Student: The target is a DUF2624 domain-containing protein from Bacillaceae: MNFIMQQLINQKINSISKEEFLQLAEKQGYPLTSQQADSVLRILRQQTINVGNKKQVEAIINQLTNETDSYVSTTVSQLFQKYSHML

The starting nanobody, numbered sequentially along its chain, is: EVQLVESGGGLVQPGGSLRLSCAASGSDFSRAVLAWYRQAPGKGRELVAGIDNNGNTKYADSVKGRFTISRDNAKNTLYLQMNSLRPEDTAVYYCAFFLFDILNPRETEYWGQGTLVTVSS

Predicted structure:
């Protein structure tokens, strides 16, 4: 596990602004509405996220599925997957 | 651009102590992940200690309990307190400063020129 890269990703996911998140999602091919981004960030900000904690990540994706919809949860899961391989 | 200047290296006897400093200029120090690396003659550069923007730390097994990394965001300075030094700690020590742009996924890294630490009788 690359400590430096893991902490860089954690730092960004725990501090990403709504505008940055919308831009990231669109750039990666998963455009979201403003309301969808609000819902995602509300859930992400309920806890400090460690992308190396697979159980935490899975719980977050399940919560997104339950409290939003499958498009939103798939989007977030795909973004996690795309950046986690950089570890 | 970020410039890093290490200081505090020198010659010390086994069992002694040194405090390394790394002064940073021109960037978002408080958002960076910071680290000390070292390179002994004939070996690759290895991570000695890292510290993120929230104060989470990691140490190489060989230095745990002897070295302490810290940061002072008000002074844009990274420190390494090195206690109980051993001859195997002899190396050039480098300060490293890391940022990540998630929109254009790319780690940006800056390195100092290094400061020599020699532990010898």
């Amino acid at each position: 596990m690359n400590f430096i890269m893991q902490q860089l990703i954690n730092q960004k996911i725990n501090s990403i602004s709504k505008e940055e998140f919308l831009q990231l999602a669109e750039k990666q091919g998963y455009p979201l509405t403003s309301q969808q981004a609000d819902s995602v960030l509300r859930i992400l900000r309920q806890q400090t996220i460690n992308v190396g904690n697979k159980k935490q990540v899975e719980a977050i994706i399940n919560q997104l599925t339950n409290e939003t919809d499958s498009y939103v949860s798939t989007t977030v899961s795909q973004l996690f997957q795309k950046y986690s391989h950089m570890l | 651009e970020v410039q890093l200047v290490e200081s505090g290296g020198g010659l010390v006897q086994p069992g002694g102590s040194l405090r390394l400093s790394c002064a940073a200029s021109g960037s978002d120090f408080s958002r960076a992940v910071l680290a000390w690396y070292r390179q002994a003659p004939g070996k690759g550069r290895e991570l000695v200690a890292g510290i993120d923007n929230n104060g989470n730390t990691k140490y190489a097994d060989s230095v745990k309990g002897r070295f302490t990394i810290s940061r002072d965001n008000a002074k844009n300075t990274l420190y390494l307190q090195m206690n109980s030094l051993r001859p195997e700690d002899t190396a050039v020590y480098y300060c490293a400063f890391f940022l990540f742009d998630i929109l254009n996924p790319r780690e940006t890294e800056y390195w100092g020129q290094g400061t020599l630490v020699t532990v010898s009788s």

All structures and outcomes here are predicted, and none rests on measured binding.

What happens in the first trial, with F100L and L103A in the binder's CDR3?

Tutor: Predicted binding is essentially unchanged. Both replacements shrink hydrophobic side chains, but neither design settles into a reliable pose, so there are no contacts to compare. The starting design remains the parent, the best so far, on which each trial builds.

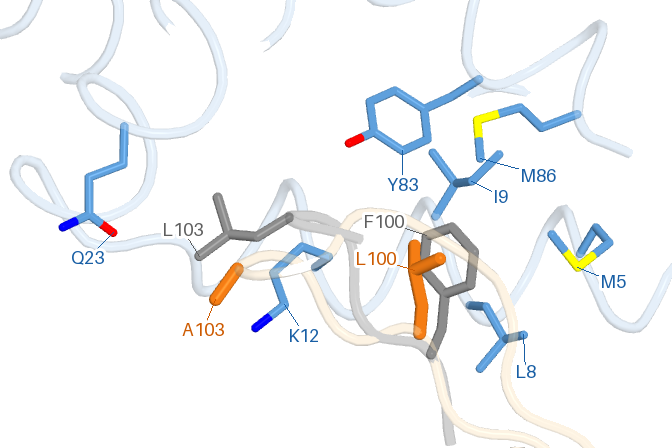
F100L and L103A near target Leu8, Gln23 and Tyr83, with old side chains gray, new ones orange and target residues blue. Only one of the repeated predictions is pictured each time, with dashes for its possible hydrogen bonds; the text goes by what most predictions agree on, which may be fewer bonds.

Student: What about F100Y with E107D?

Tutor: That ranks worse. One replacement adds a hydroxyl to the ring and the other shortens an acidic side chain. The pose is still uncertain, so contacts offer no explanation.

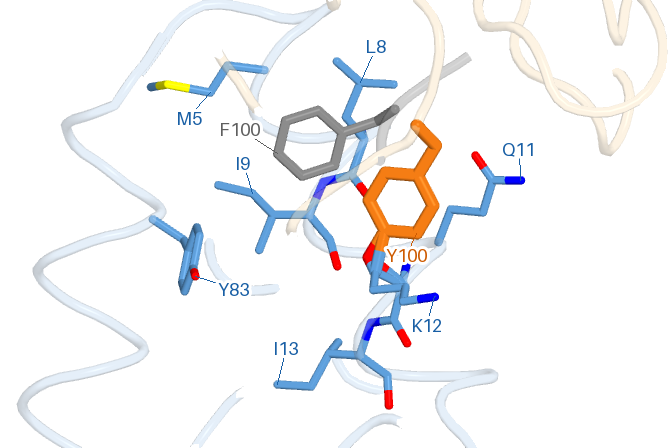
F100Y with target Met5, Leu8, Ile9 and Tyr83.

Student: And F98V with L103S?

Tutor: This pair also ranks lower. It removes hydrophobic surface from CDR3, which may matter, but neither design has a dependable pose to show how.

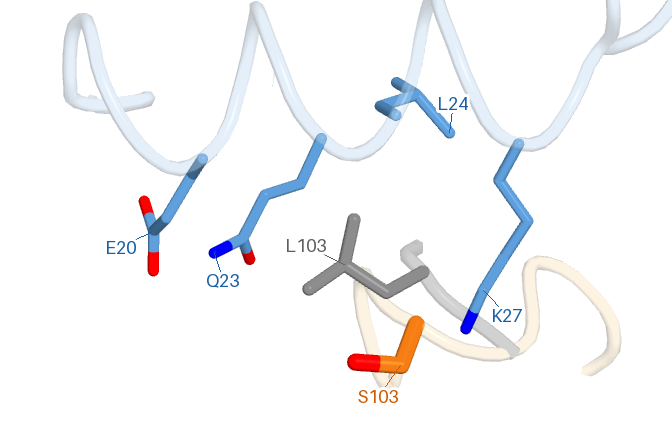
L103S with target Glu20, Gln23, Leu24 and Lys27.

Student: What does D52S do in CDR2?

Tutor: The modelled interface improves, and this becomes the parent. A credible pose appears, with Ser52 against the target's Gln7. A small neutral side chain may fit there more easily than a carboxylate, which is costly to shield from water, though the old aspartate's contacts are unknown.

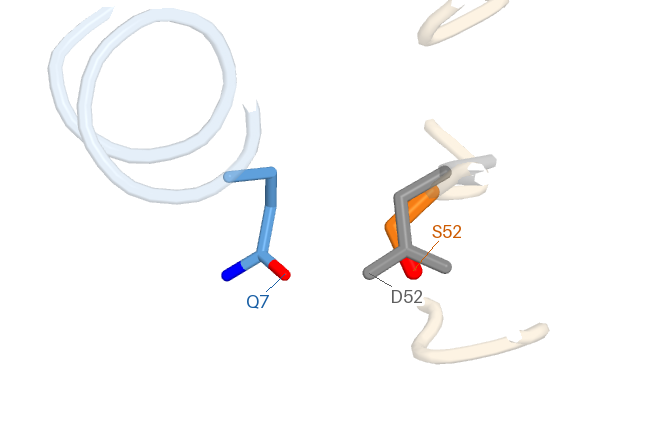
D52S with target Gln7.

Student: How do R31K and T57P fare?

Tutor: Predicted binding is reduced. In the parent, Arg31 in CDR1 grazes target Gln11, and Thr57 in CDR2 grazes target Phe3. With the replacements, the pose becomes unreliable. Lysine keeps the positive charge, so I suspect proline's constraint on the backbone, but neither is tried alone.

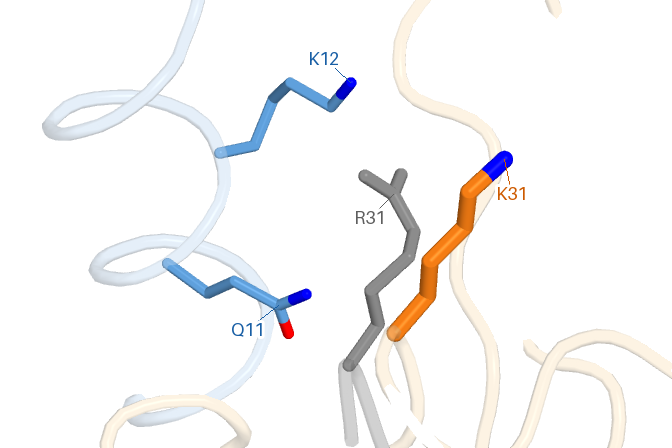
R31K with target Gln11 and Lys12.

Student: What about I102E in CDR3?

Tutor: It ranks about level, so the parent stays. Ile102 lies against the target's Lys12, Leu24 and Tyr83, with a backbone hydrogen bond to Tyr83. Glutamate only brushes Lys12, while the binder's Phe100 gains contact with Lys12 and leaves target Met86. The contacts don't explain why those losses cost so little.

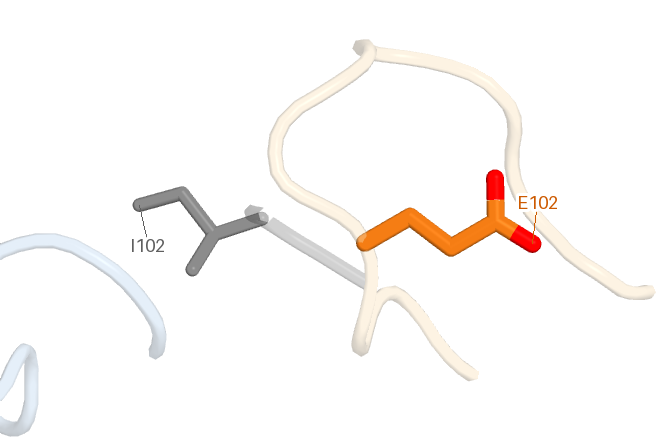
I102E, with the old binder superimposed on the new pose and no target residue near enough to draw.

Student: And S52M with N53G?

Tutor: The modelled interface deteriorates sharply. Ser52 had rested on target Gln7 and Asn53 on target Gln11, and now no trustworthy pose remains. Methionine may be too long for the space beside Gln7, although glycine also changes the loop's flexibility.

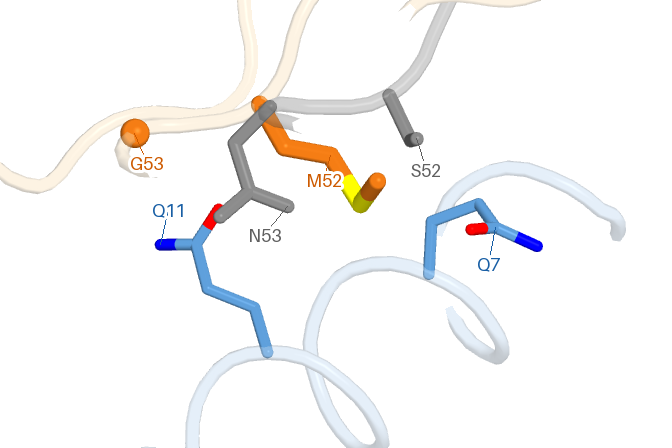
S52M and N53G with target Gln7 and Gln11.

Student: What if N53G comes with P105A?

Tutor: That ranks higher, and both are carried forward. Gly53 trades asparagine's packing on target Gln11 for a backbone hydrogen bond to it. In CDR3, Ala105 keeps proline's contact with target Met86 but loses Tyr83, and the binder's Glu107 leaves target Leu8. Freer backbones may let the loops settle, though the credit can't be divided. Since Gly53 is acceptable here, methionine looks the likelier problem in the previous trial.

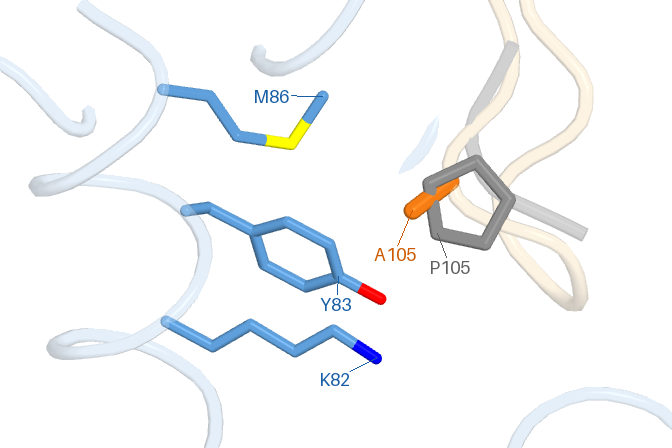
P105A with target Lys82, Tyr83 and Met86.

Student: How about N54V and F98W?

Tutor: Predicted binding is about the same, and neither is kept. Val54 skims target Gln11 as asparagine did. Trp98 covers target Ile4 and Leu8 as phenylalanine did, so the larger ring finds no new partner.

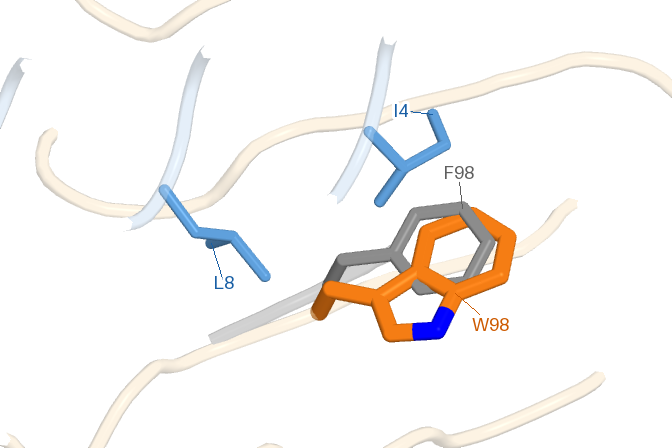
F98W with target Ile4 and Leu8.

Student: And F98K with A105Y?

Tutor: The design ranks worse. Tyr105 extends beyond alanine's Met86 contact to the target's Leu24, Gln28, Lys82 and Tyr83, hydrogen bonding to Gln28. Lys98 still meets target Ile4 and Leu8, but brings a charge to hydrophobic surface. That may outweigh the added contacts, or the tyrosine may itself fit poorly.

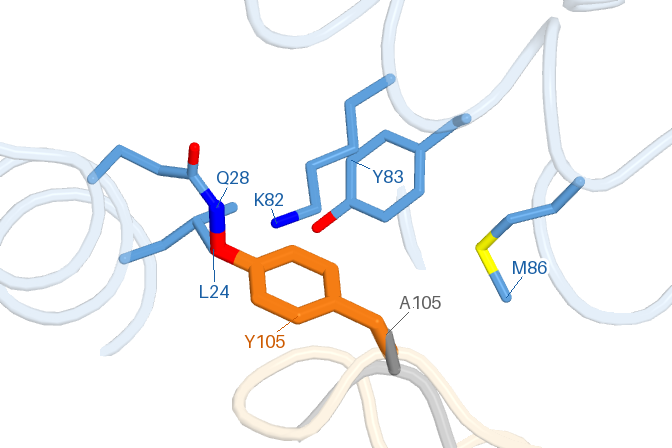
A105Y with target Leu24, Gln28, Lys82, Tyr83 and Met86.

Student: What does L99Y do?

Tutor: It ranks lower. Leucine and tyrosine both make only glancing contact with target Leu8, so the interface doesn't explain the drop. Perhaps the bulkier ring disturbs CDR3 itself.

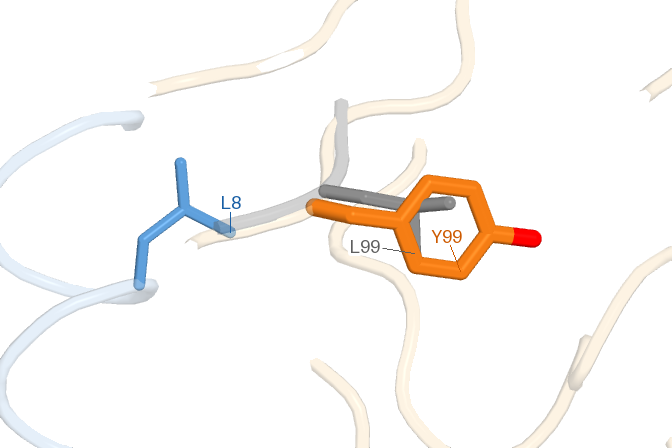
L99Y with target Leu8.

Student: What about R31E with E107L?

Tutor: Predicted binding is improved, giving a new parent. Arg31 had placed its positive charge near the target's Lys12. Glu31 forms a salt bridge with that lysine and keeps the backbone hydrogen bond to target Gln11. Leu107 sits on target Met5 as glutamate did, but is a more natural partner for that nonpolar side chain. Either or both could account for the gain.

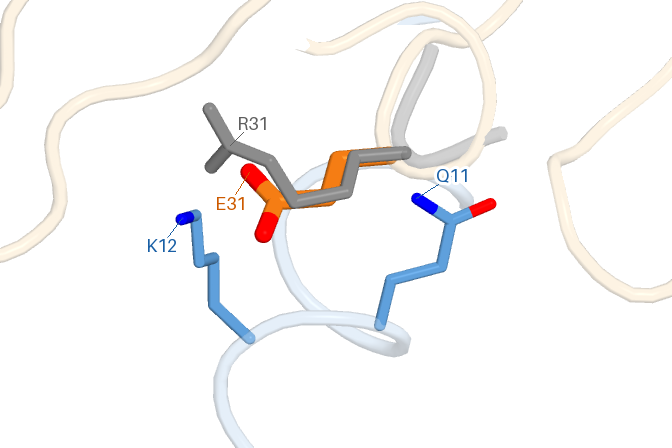
R31E with target Gln11 and Lys12.

Student: And F98Q with F100I?

Tutor: The modelled interface deteriorates. Phe100 spans the target's Met5, Leu8, Ile9, Tyr83 and Met86, whereas isoleucine reaches only Leu8 and Met86. The binder's Ile102 also loses target Leu24. Gln98 keeps phenylalanine's contact with target Ile4, but is polar. Both replacements plausibly weaken the hydrophobic packing.

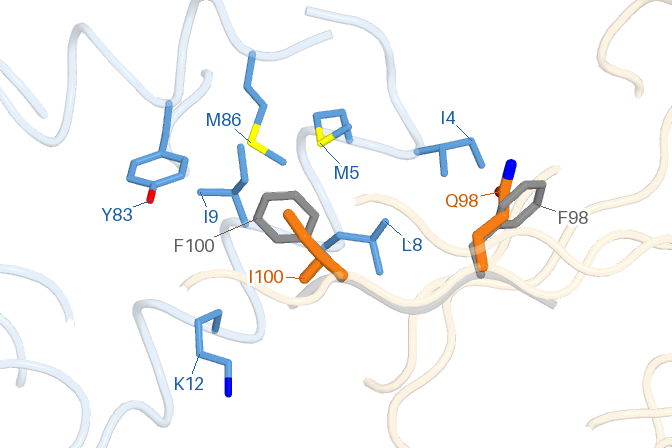
F100I and F98Q with target Ile4, Met5, Leu8, Ile9, Tyr83 and Met86.

Student: How do I51Y and F98L fare?

Tutor: They rank far worse. The parent's Ile51 in CDR2 lightly touches target Phe3, and Phe98 rests on target Ile4, but the variant has no reliable pose. Position 51 usually points into a nanobody's core, where tyrosine could be disruptive. Losing the ring at 98 may also contribute.

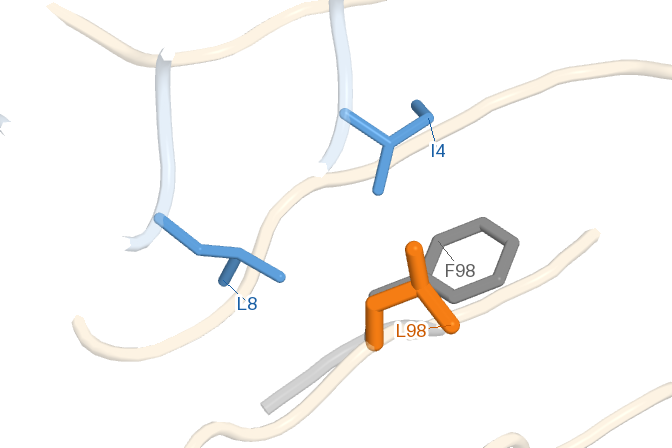
F98L with target Ile4 and Leu8, the variant superimposed on the parent's pose.

Student: What about T57V and L103I?

Tutor: The ranking holds roughly steady, so the parent stays. Val57 brushes target Phe3 just as threonine did. Leu103 lies on target Gln23 and Leu24, while isoleucine meets Glu20 and Gln23, and the binder's Ile102 loses Leu24. These similarly sized replacements seem to rearrange contacts at little cost.

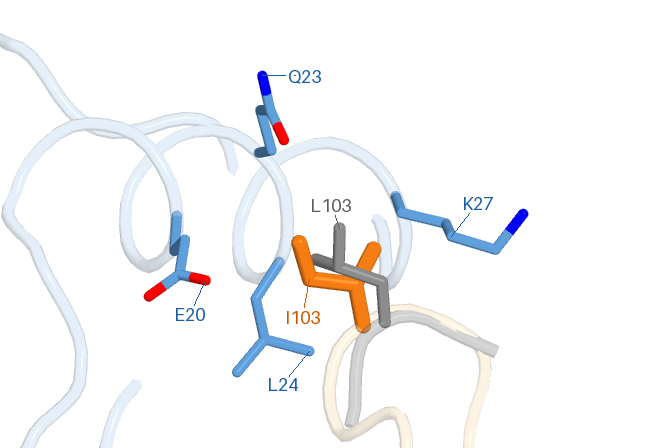
L103I with target Glu20, Gln23, Leu24 and Lys27.

Student: And D28G with N54S?

Tutor: Predicted binding is effectively unchanged, and neither is adopted. Position 28 in CDR1 has no lasting target contact with either residue, and Ser54 only skims target Gln11, like asparagine. Both appear peripheral.

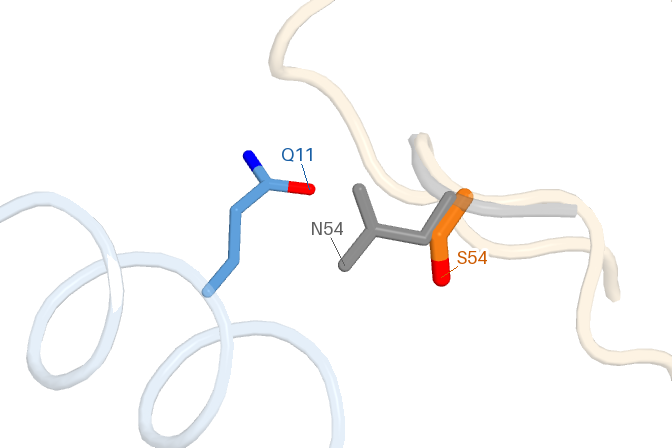
N54S with target Gln11.

Student: What happens with F98G and L103N?

Tutor: Predicted binding is greatly reduced, and the pose shifts. Phenylalanine's packing on target Ile4 gives way to faint glycine contacts with Ile4 and Leu8. Asn103 exchanges leucine's contacts with target Gln23 and Leu24 for a backbone hydrogen bond to Lys27. The binder's Ser52 and Asn56 lose target Gln7, and Phe100 loses Met5. Its Val33 and Leu47 now meet target Phe3, and Ala35 meets Ile4. Removing so much hydrophobic bulk probably lets the binder slide into a poorer arrangement.

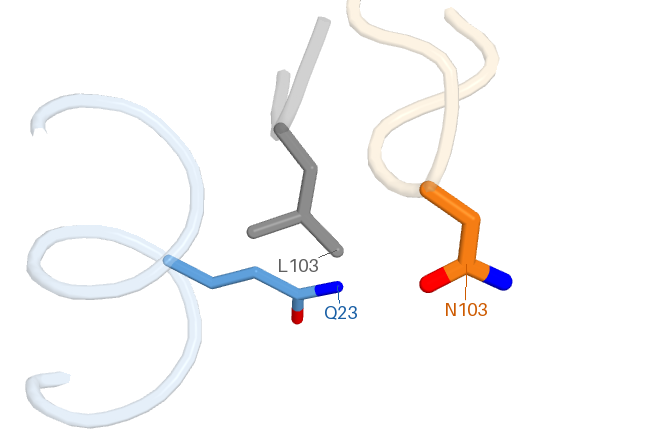
L103N with target Gln23, the old binder superimposed on the new pose.

Student: What about F98W alone?

Tutor: It ranks worse, although tryptophan adds target Met1 and Leu8 to phenylalanine's Ile4 contact. The contacts don't explain that, but the larger ring may fit awkwardly. Its earlier neutral result came with N54V and a different parent.

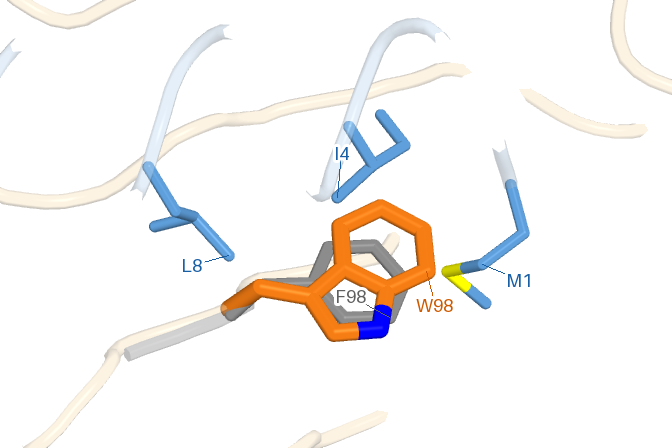
F98W with target Met1, Ile4 and Leu8.

Student: And L107N?

Tutor: The design ranks lower. Asparagine still touches target Met5, but offers a polar amide where leucine offered hydrocarbon. This isolated replacement suggests that the site prefers a hydrophobic side chain.

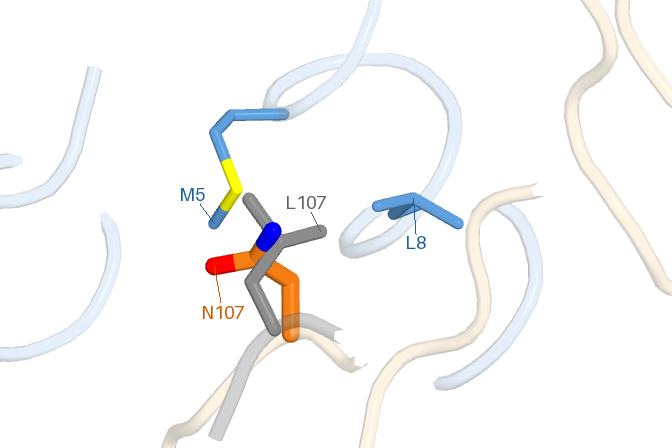
L107N with target Met5 and Leu8.

Student: Which design is best overall?

Tutor: The one carrying R31E, D52S, N53G, P105A and E107L. It ranks far higher than the start, and its predicted interface is moderately confident: EVQLVESGGGLVQPGGSLRLSCAASGSDFSEAVLAWYRQAPGKGRELVAGISGNGNTKYADSVKGRFTISRDNAKNTLYLQMNSLRPEDTAVYYCAFFLFDILNARLTEYWGQGTLVTVSS

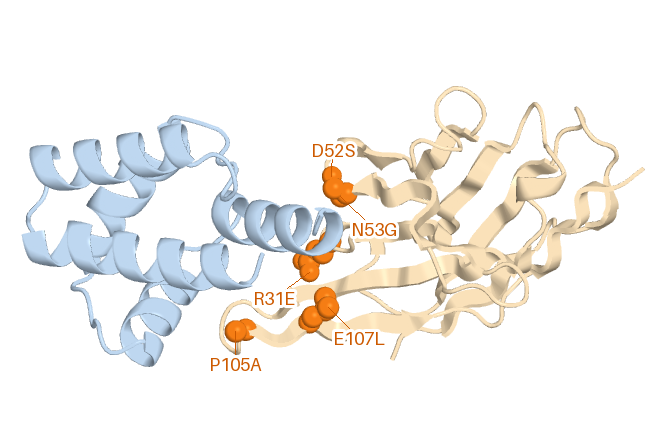
The final complex, with the target pale blue, the binder pale orange and side chains that differ from the start as orange spheres.

Student: So what does this target want from a binder?

Tutor: The predictions favor a hydrophobic CDR3 laid against its helices. Phe98 covers target Ile4, Phe100 spans the patch from Met5, Leu8 and Ile9 to Tyr83 and Met86, and Leu107 meets Met5. Ile102 and Leu103 extend the packing to target Leu24, though these positions tolerate some change. Small Ala105 rests on target Met86, and Asn104 hydrogen bonds to target Lys27.

In the other loops, they favor acidic Glu31 opposite target Lys12, small neutral Ser52 and hydrogen-bonding Asn56 at target Gln7, and Gly53 offering its backbone to target Gln11. Val33 adds packing on target Ile4, Gln7 and Leu8, and Lys58 on target Phe3. Binder positions 28 and 54 look permissive.

They argue against tryptophan at 98, tyrosine at 99 and asparagine at 107. Less certainly, since the evidence comes from paired replacements, they disfavor positive charge at 31, bulk at 51 or 52, proline at 57, and small or polar residues at 98. Extra contacts alone do not ensure better predicted binding, so each side chain should match the size and chemistry of its site.